A nanobody against a nuclear transport factor 2 family protein

The site on this nuclear transport factor 2 family protein from a Planococcus bacterium posed a mixed chemical problem: greasy side chains to be covered, charged ones beside them, and a strand edge offering backbone hydrogen bonds. Every structure and binding effect described here was computed, and none was measured.

Target sequence: MAIMKTRDFFEQVNQAFLDNDTSFIKENVTEDVVWTMAGEGVIRGKTAFVEFMEKMGMGDDRDGTLTIDNIITEGPQTAVIGKMTGTMEGTMKTYLYCDIYLLDEQQNGKIKELTSFVTEMKE

Starting nanobody: QVQLQESGGGLVQAGGSLRLSCAASGNTSSIKIMGWYRQAPGKEREFVAAILDDDDTIYADSVKGRFTISRDNAKNTVYLQMNSLKPEDTAVYYCASPFGLYWGQGTQVTVSS

Numbering is sequential along each chain, without an antibody scheme. Initially the binder's framework lay along target residues Gly39 to Ile43, while its CDR loops met a helix bearing Glu51, Phe52, Lys55 and Met56. Each variant was built on and compared with the working design, the best so far.

1. For L52N+D55G+I58V, tighter binding was computed. In CDR2, Leu52 had rested on target Lys55; Asn52 hydrogen-bonded to that residue's backbone and touched Met56. Binder Val58 kept isoleucine's helix contacts, and position 55 made no steady contact either way. Binder Ala50 also gained target Met56, while binder Asp56 lost its salt bridge to Lys55. Smaller side chains may have seated the loop better. All three were carried forward.

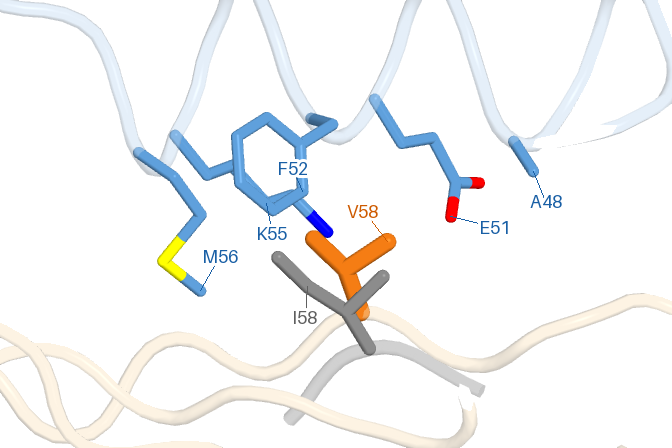
I58V beside target Ala48, Glu51, Phe52, Lys55 and Met56, with the old side chain gray, the new orange and target residues blue. These views use one predicted model apiece and draw its polar contacts as dashes; the text counts only contacts that most of the models share.

2. Making N52L+D56N sent predicted binding sharply down. No reliable pose emerged. Leucine could not supply binder Asn52's side-chain hydrogen bond, and D56N removed a negative charge beside target Lys55; either might have mattered.

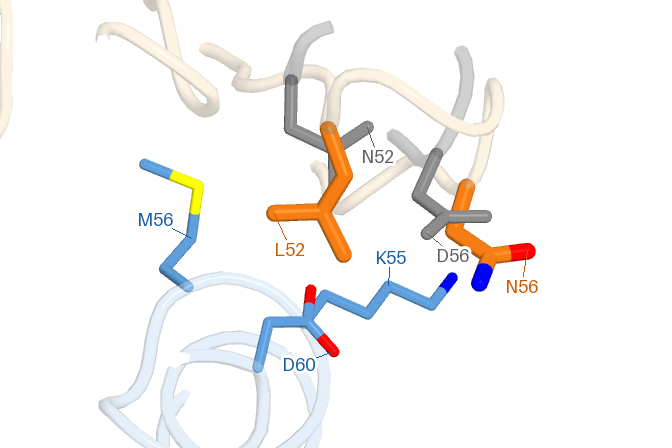
N52L+D56N with target Lys55, Met56 and Asp60.

3. With I51G+V58I+F99V applied, predicted binding was greatly reduced, and the nanobody could not be placed with confidence. Binder Ile51 had only grazed target Met56, so glycine may have loosened the nanobody's own fold. The variant also enlarged binder Val58 and removed the CDR3 ring that lay on target Phe52.

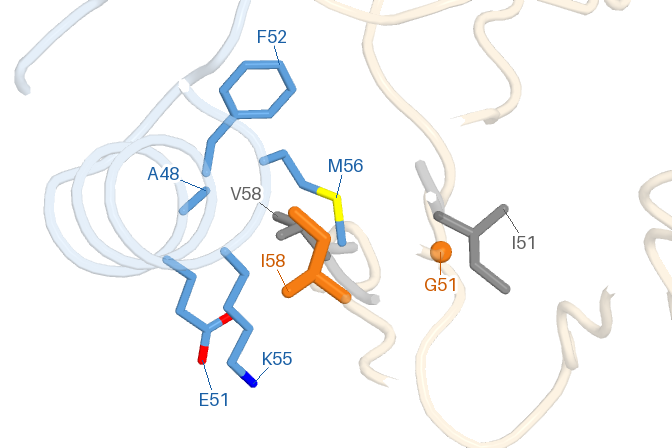
V58I and I51G with target Ala48, Glu51, Phe52, Lys55 and Met56.

4. Carrying N27R+I51P+G100Q, the modelled complex appeared far less stable. Its pose was uncertain, although the original residues had made little or no target contact. Proline lacks a backbone NH and glutamine is less flexible than glycine, so the binder's shape may have suffered.

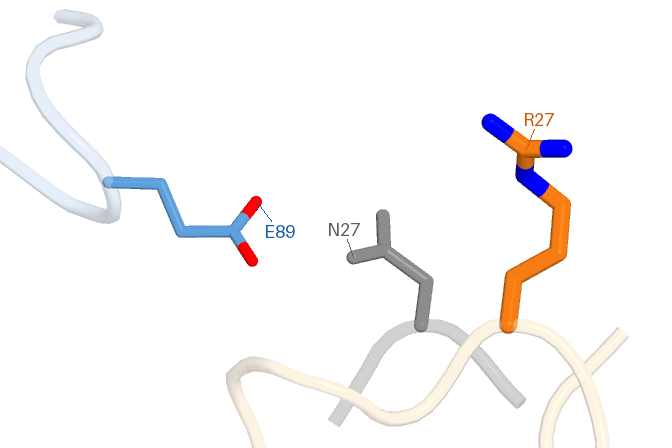
N27R near target Glu89, with the variant overlaid on the earlier pose.

5. The calculation gave tighter binding for P98I+L101G. In CDR3, Pro98 had only brushed target Glu40 and Phe52, whereas Ile98 packed against the Phe52 ring, a natural partner for a hydrocarbon side chain. Position 101 made no steady contact before or after, though glycine could have helped the loop bend. Both joined the working design.

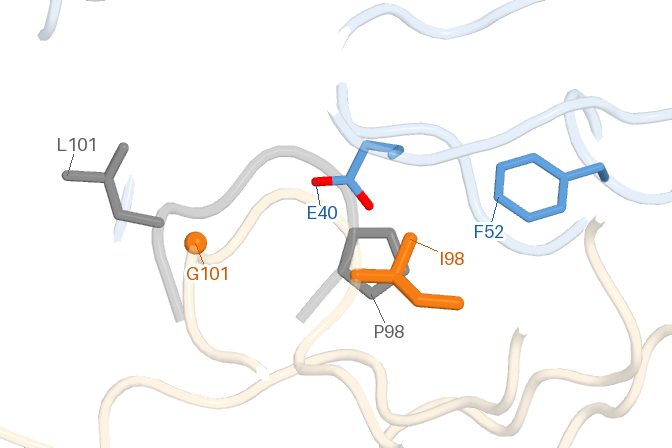
P98I+L101G with target Glu40 and Phe52.

6. Introducing I33F+F99K left predicted binding about where it was. In CDR1, Phe33 met target Met56 as isoleucine had. Binder Lys99 lost target Met37 but kept the backbone hydrogen bond to Glu40 and the contact with Phe52, its long carbon chain perhaps standing in for the ring. Neither was kept.

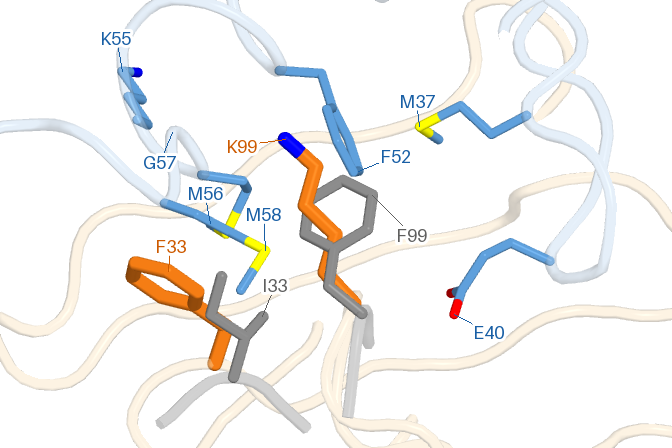
F99K and I33F with target Met37, Glu40, Phe52 and Lys55 to Met58.

7. With S30Y+N52H+F99Y, predicted binding was roughly maintained. Binder Tyr30 leaned on target Glu89, which serine had scarcely reached, and His52 exchanged the hydrogen bond to target Lys55 for one to Asp60. Binder Tyr99 stayed on target Phe52 and bonded to the Met56 backbone, but lost Met37 and Glu40. Gains and losses may have cancelled; the working design stood.

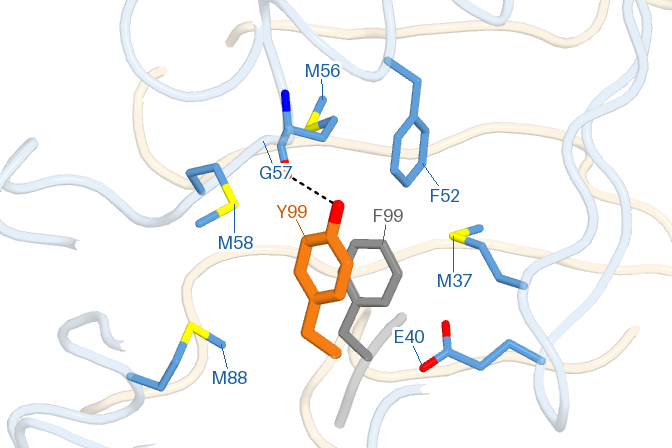
F99Y with target Met37, Glu40, Phe52, Met56, Gly57, Met58 and Met88.

8. The modelled complex carrying K32F+D56Y+T57L appeared less stable. Binder Phe32 lost lysine's faint contact with target Glu89, while Leu57 gained a backbone hydrogen bond to target Lys55. Binder Tyr56 touched that lysine as aspartate had, but without the complementary charge, a possible cause.

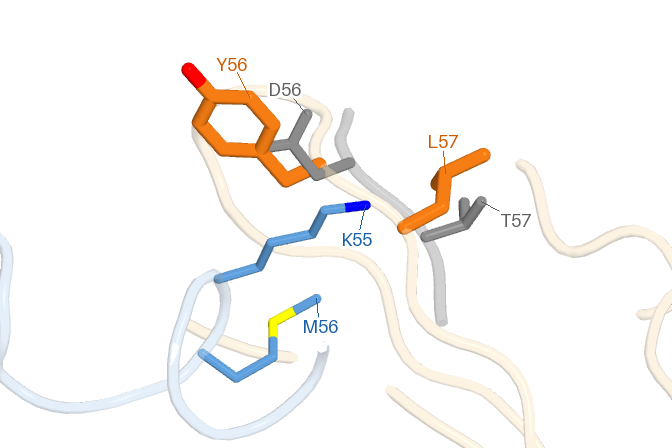
D56Y and T57L with target Lys55 and Met56.

9. Much weaker binding was computed for N52L+I98A+G101L, with no dependable pose. Alanine probably offered target Phe52 too little surface compared with binder Ile98, but the two accompanying reversions to leucine could also have been responsible.

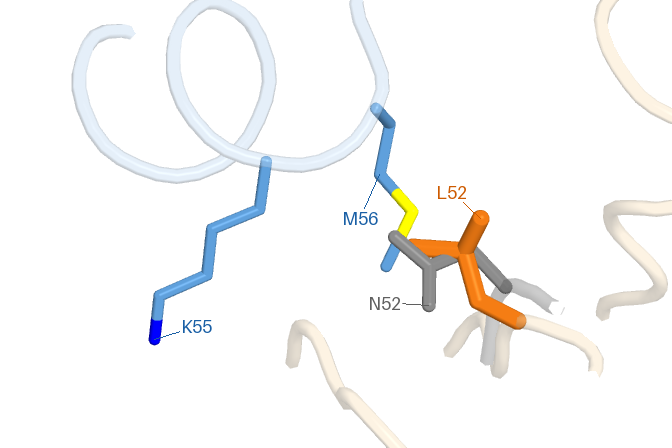
N52L near target Lys55 and Met56, with the variant overlaid on the earlier pose.

10. Making S30Y+D56W lowered predicted binding. Binder Tyr30 again reached target Glu89, and Trp56 replaced aspartate against target Lys55. Since S30Y had appeared in a neutral variant, the bulky, uncharged tryptophan was the likelier cause.

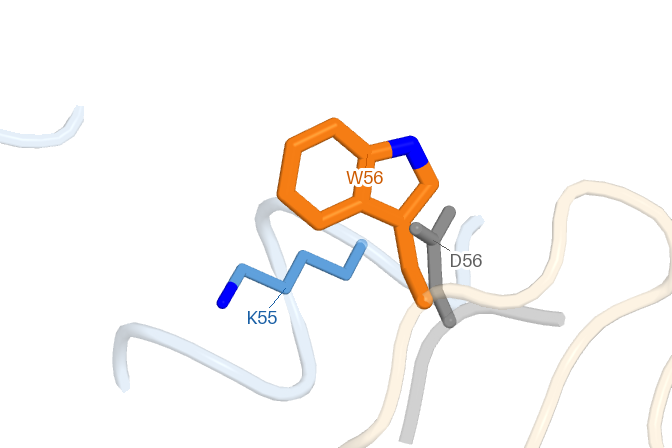
D56W beside target Lys55.

11. With V58L+Y59G applied, predicted binding was much reduced. Binder Leu58 kept target Glu51, Phe52 and Met56 but lost Lys55, and Gly59 gave up tyrosine's slight touch on target Ala48. Leucine may have fitted the helix poorly, or losing the tyrosine may have left CDR2 less supported.

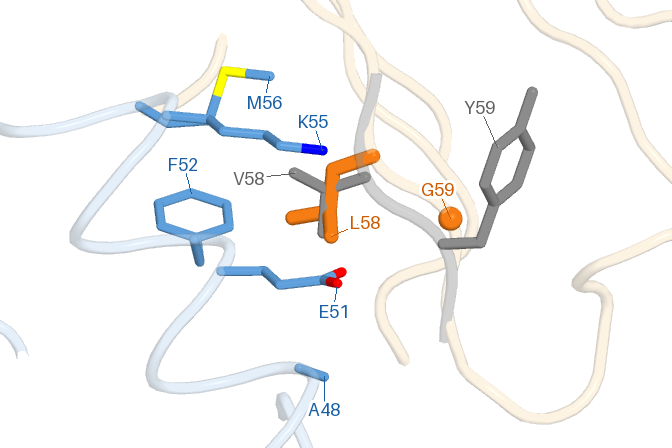
V58L+Y59G with target Ala48, Glu51, Phe52, Lys55 and Met56.

12. Carrying N52I+I98V+F99Y, the modelled complex appeared about as stable as the working design, which was retained. Binder Ile52 packed on target Lys55 and Met56 without asparagine's hydrogen bond, so that bond seemed dispensable here. Binder Val98 only grazed target Glu40 and Phe52. Binder Tyr99 perhaps compensated, keeping phenylalanine's contacts while adding packing on target Met56 and a hydrogen bond to its backbone.

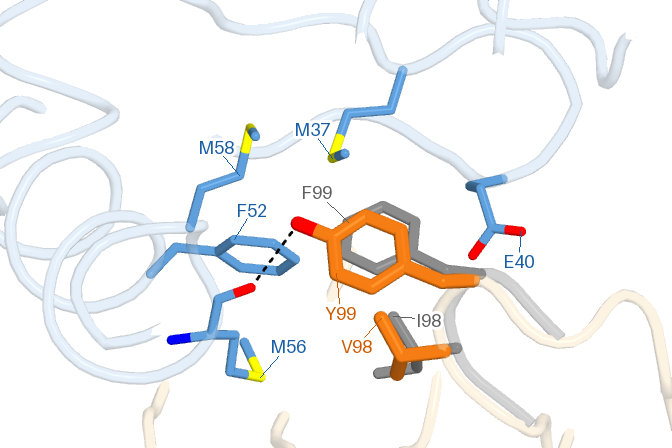
F99Y and I98V with target Met37, Glu40, Phe52, Met56 and Met58.

13. For I33Y+D56Y, weaker binding was computed. Binder Tyr33 stayed on target Met56 and added a hydrogen bond to the Gly57 backbone, while Tyr56 still met target Lys55. The contacts did not explain the decline, but it again accompanied an aromatic replacing binder Asp56.

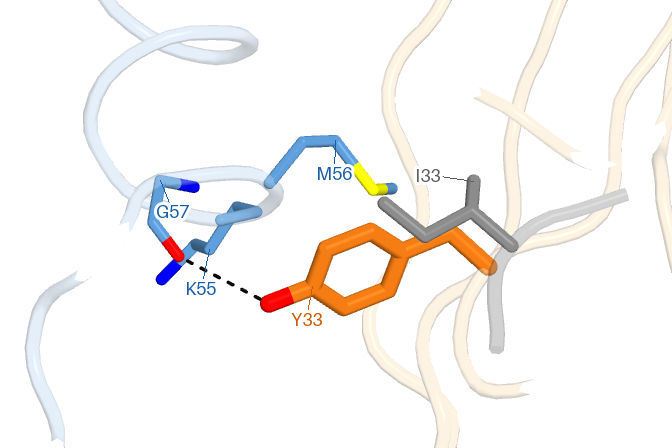
I33Y with target Lys55, Met56 and Gly57.

14. Introducing N52F+F99I drove predicted binding far down, and the pose shifted. Binder Phe52 touched only target Lys55, without asparagine's hydrogen bond, and Ile99 traded target Met37, Glu40 and Phe52 for Met56. Binder Ala50 and Val58 lost target Met56, and Val58 also lost Lys55, although binder Asp56 regained its salt bridge. Poorly matched shapes probably disturbed the helix packing more than an ion pair could repay.

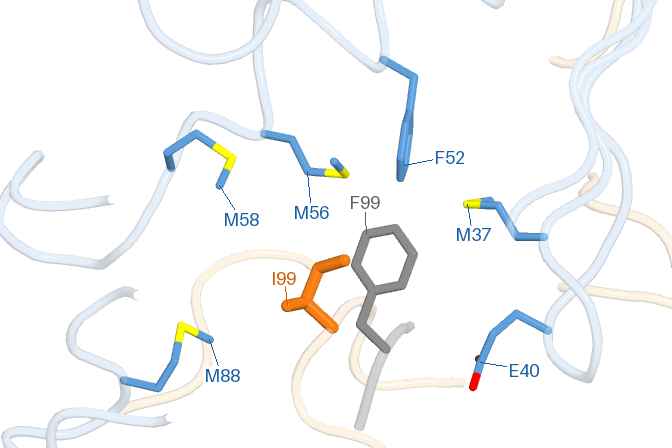
F99I with target Met37, Glu40, Phe52, Met56, Met58 and Met88.

15. With K32E+T57F+F99R, predicted binding was essentially maintained, and none was adopted. Binder positions 32 and 57 remained peripheral. Binder Arg99 left target Met37 and Phe52 but kept its backbone bond to Glu40, packed on that residue, and bonded to the Met56 and Gly57 backbones. Polar contacts apparently replaced greasy ones.

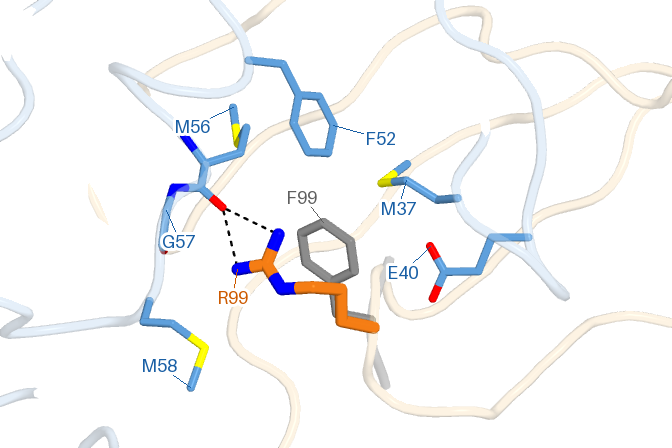
F99R with target Met37, Glu40, Phe52, Met56, Gly57 and Met58.

16. The modelled complex carrying N52D+I98V appeared about as stable as the working design, which stood. Binder Asp52 still touched target Met56 but lacked the donor for asparagine's bond to the Lys55 backbone; binder Asp56 also lost contact with that lysine. Binder Val98 stayed on target Phe52. Neither loss seemed costly.

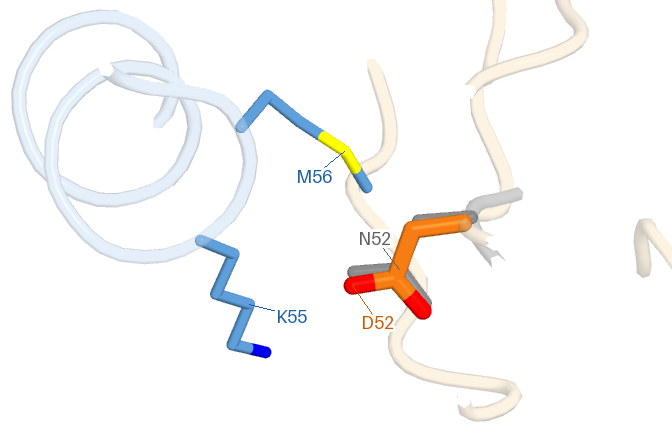
N52D with target Lys55 and Met56.

17. Roughly unaltered binding was computed for T57I+I98V, and it was not kept. Binder Ile57 made a backbone hydrogen bond to target Lys55, which threonine had only brushed. Binder Val98 again met target Phe52, suggesting that isoleucine's extra carbon mattered little.

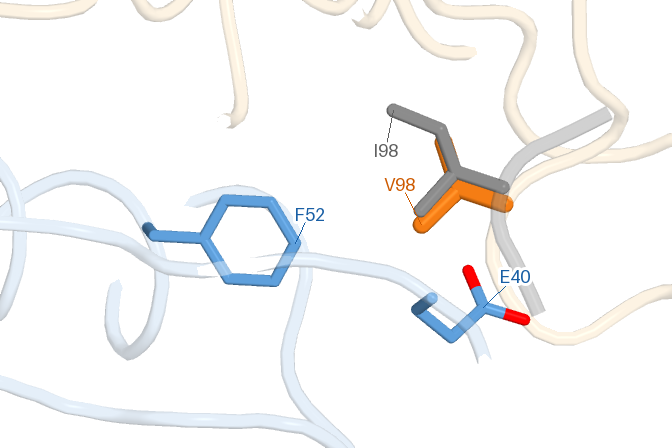
I98V with target Glu40 and Phe52.

18. Making D56M+V58R cut predicted binding severely and left no trustworthy pose. Arginine put a long, charged chain where binder Val58 had nestled against target Phe52 and Met56, and methionine removed the acid beside target Lys55. Either could have been disruptive.

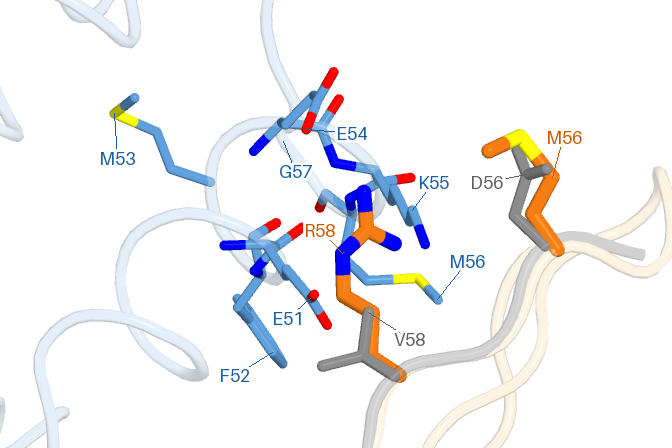
V58R and D56M with target Glu51 to Gly57, with the variant overlaid on the earlier pose.

The best design was variant 5, carrying L52N+D55G+I58V+P98I+L101G. It had a confidently modelled interface and was predicted to bind far better than the start.

Final nanobody: QVQLQESGGGLVQAGGSLRLSCAASGNTSSIKIMGWYRQAPGKEREFVAAINDDGDTVYADSVKGRFTISRDNAKNTVYLQMNSLKPEDTAVYYCASIFGGYWGQGTQVTVSS

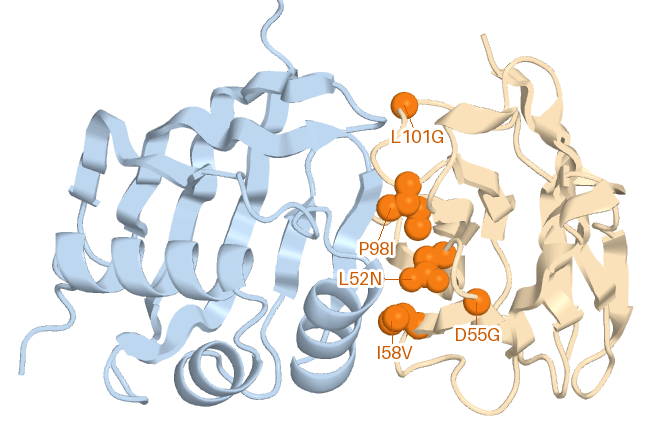
The final complex, with the target pale blue, the binder pale orange and side chains differing from the start as orange spheres.

The predictions favored covering target Phe52 and Met56 while holding the strand edge. Binder Arg45 and Phe47 paired with the target Val42 backbone, Tyr37 and Trp103 met target Glu40, and Glu44 and Lys64 formed salt bridges with target Arg44 and Glu51, respectively. These framework positions were never varied.

In the binder's loops, the predictions favored compact valine at 58, isoleucine or valine at 98, and asparagine at 52, where histidine, isoleucine and aspartate also seemed acceptable. Position 99 suited an aromatic or a long basic side chain. Aspartate was favored at 56, since every variant replacing it did worse, although the final model showed no salt bridge there.

The predictions argued against valine or isoleucine at binder position 99, leucine or phenylalanine at 52, larger residues at 58, alanine at 98, and glycine or proline at 51. Because substitutions always came in groups, each of these preferences remained an inference.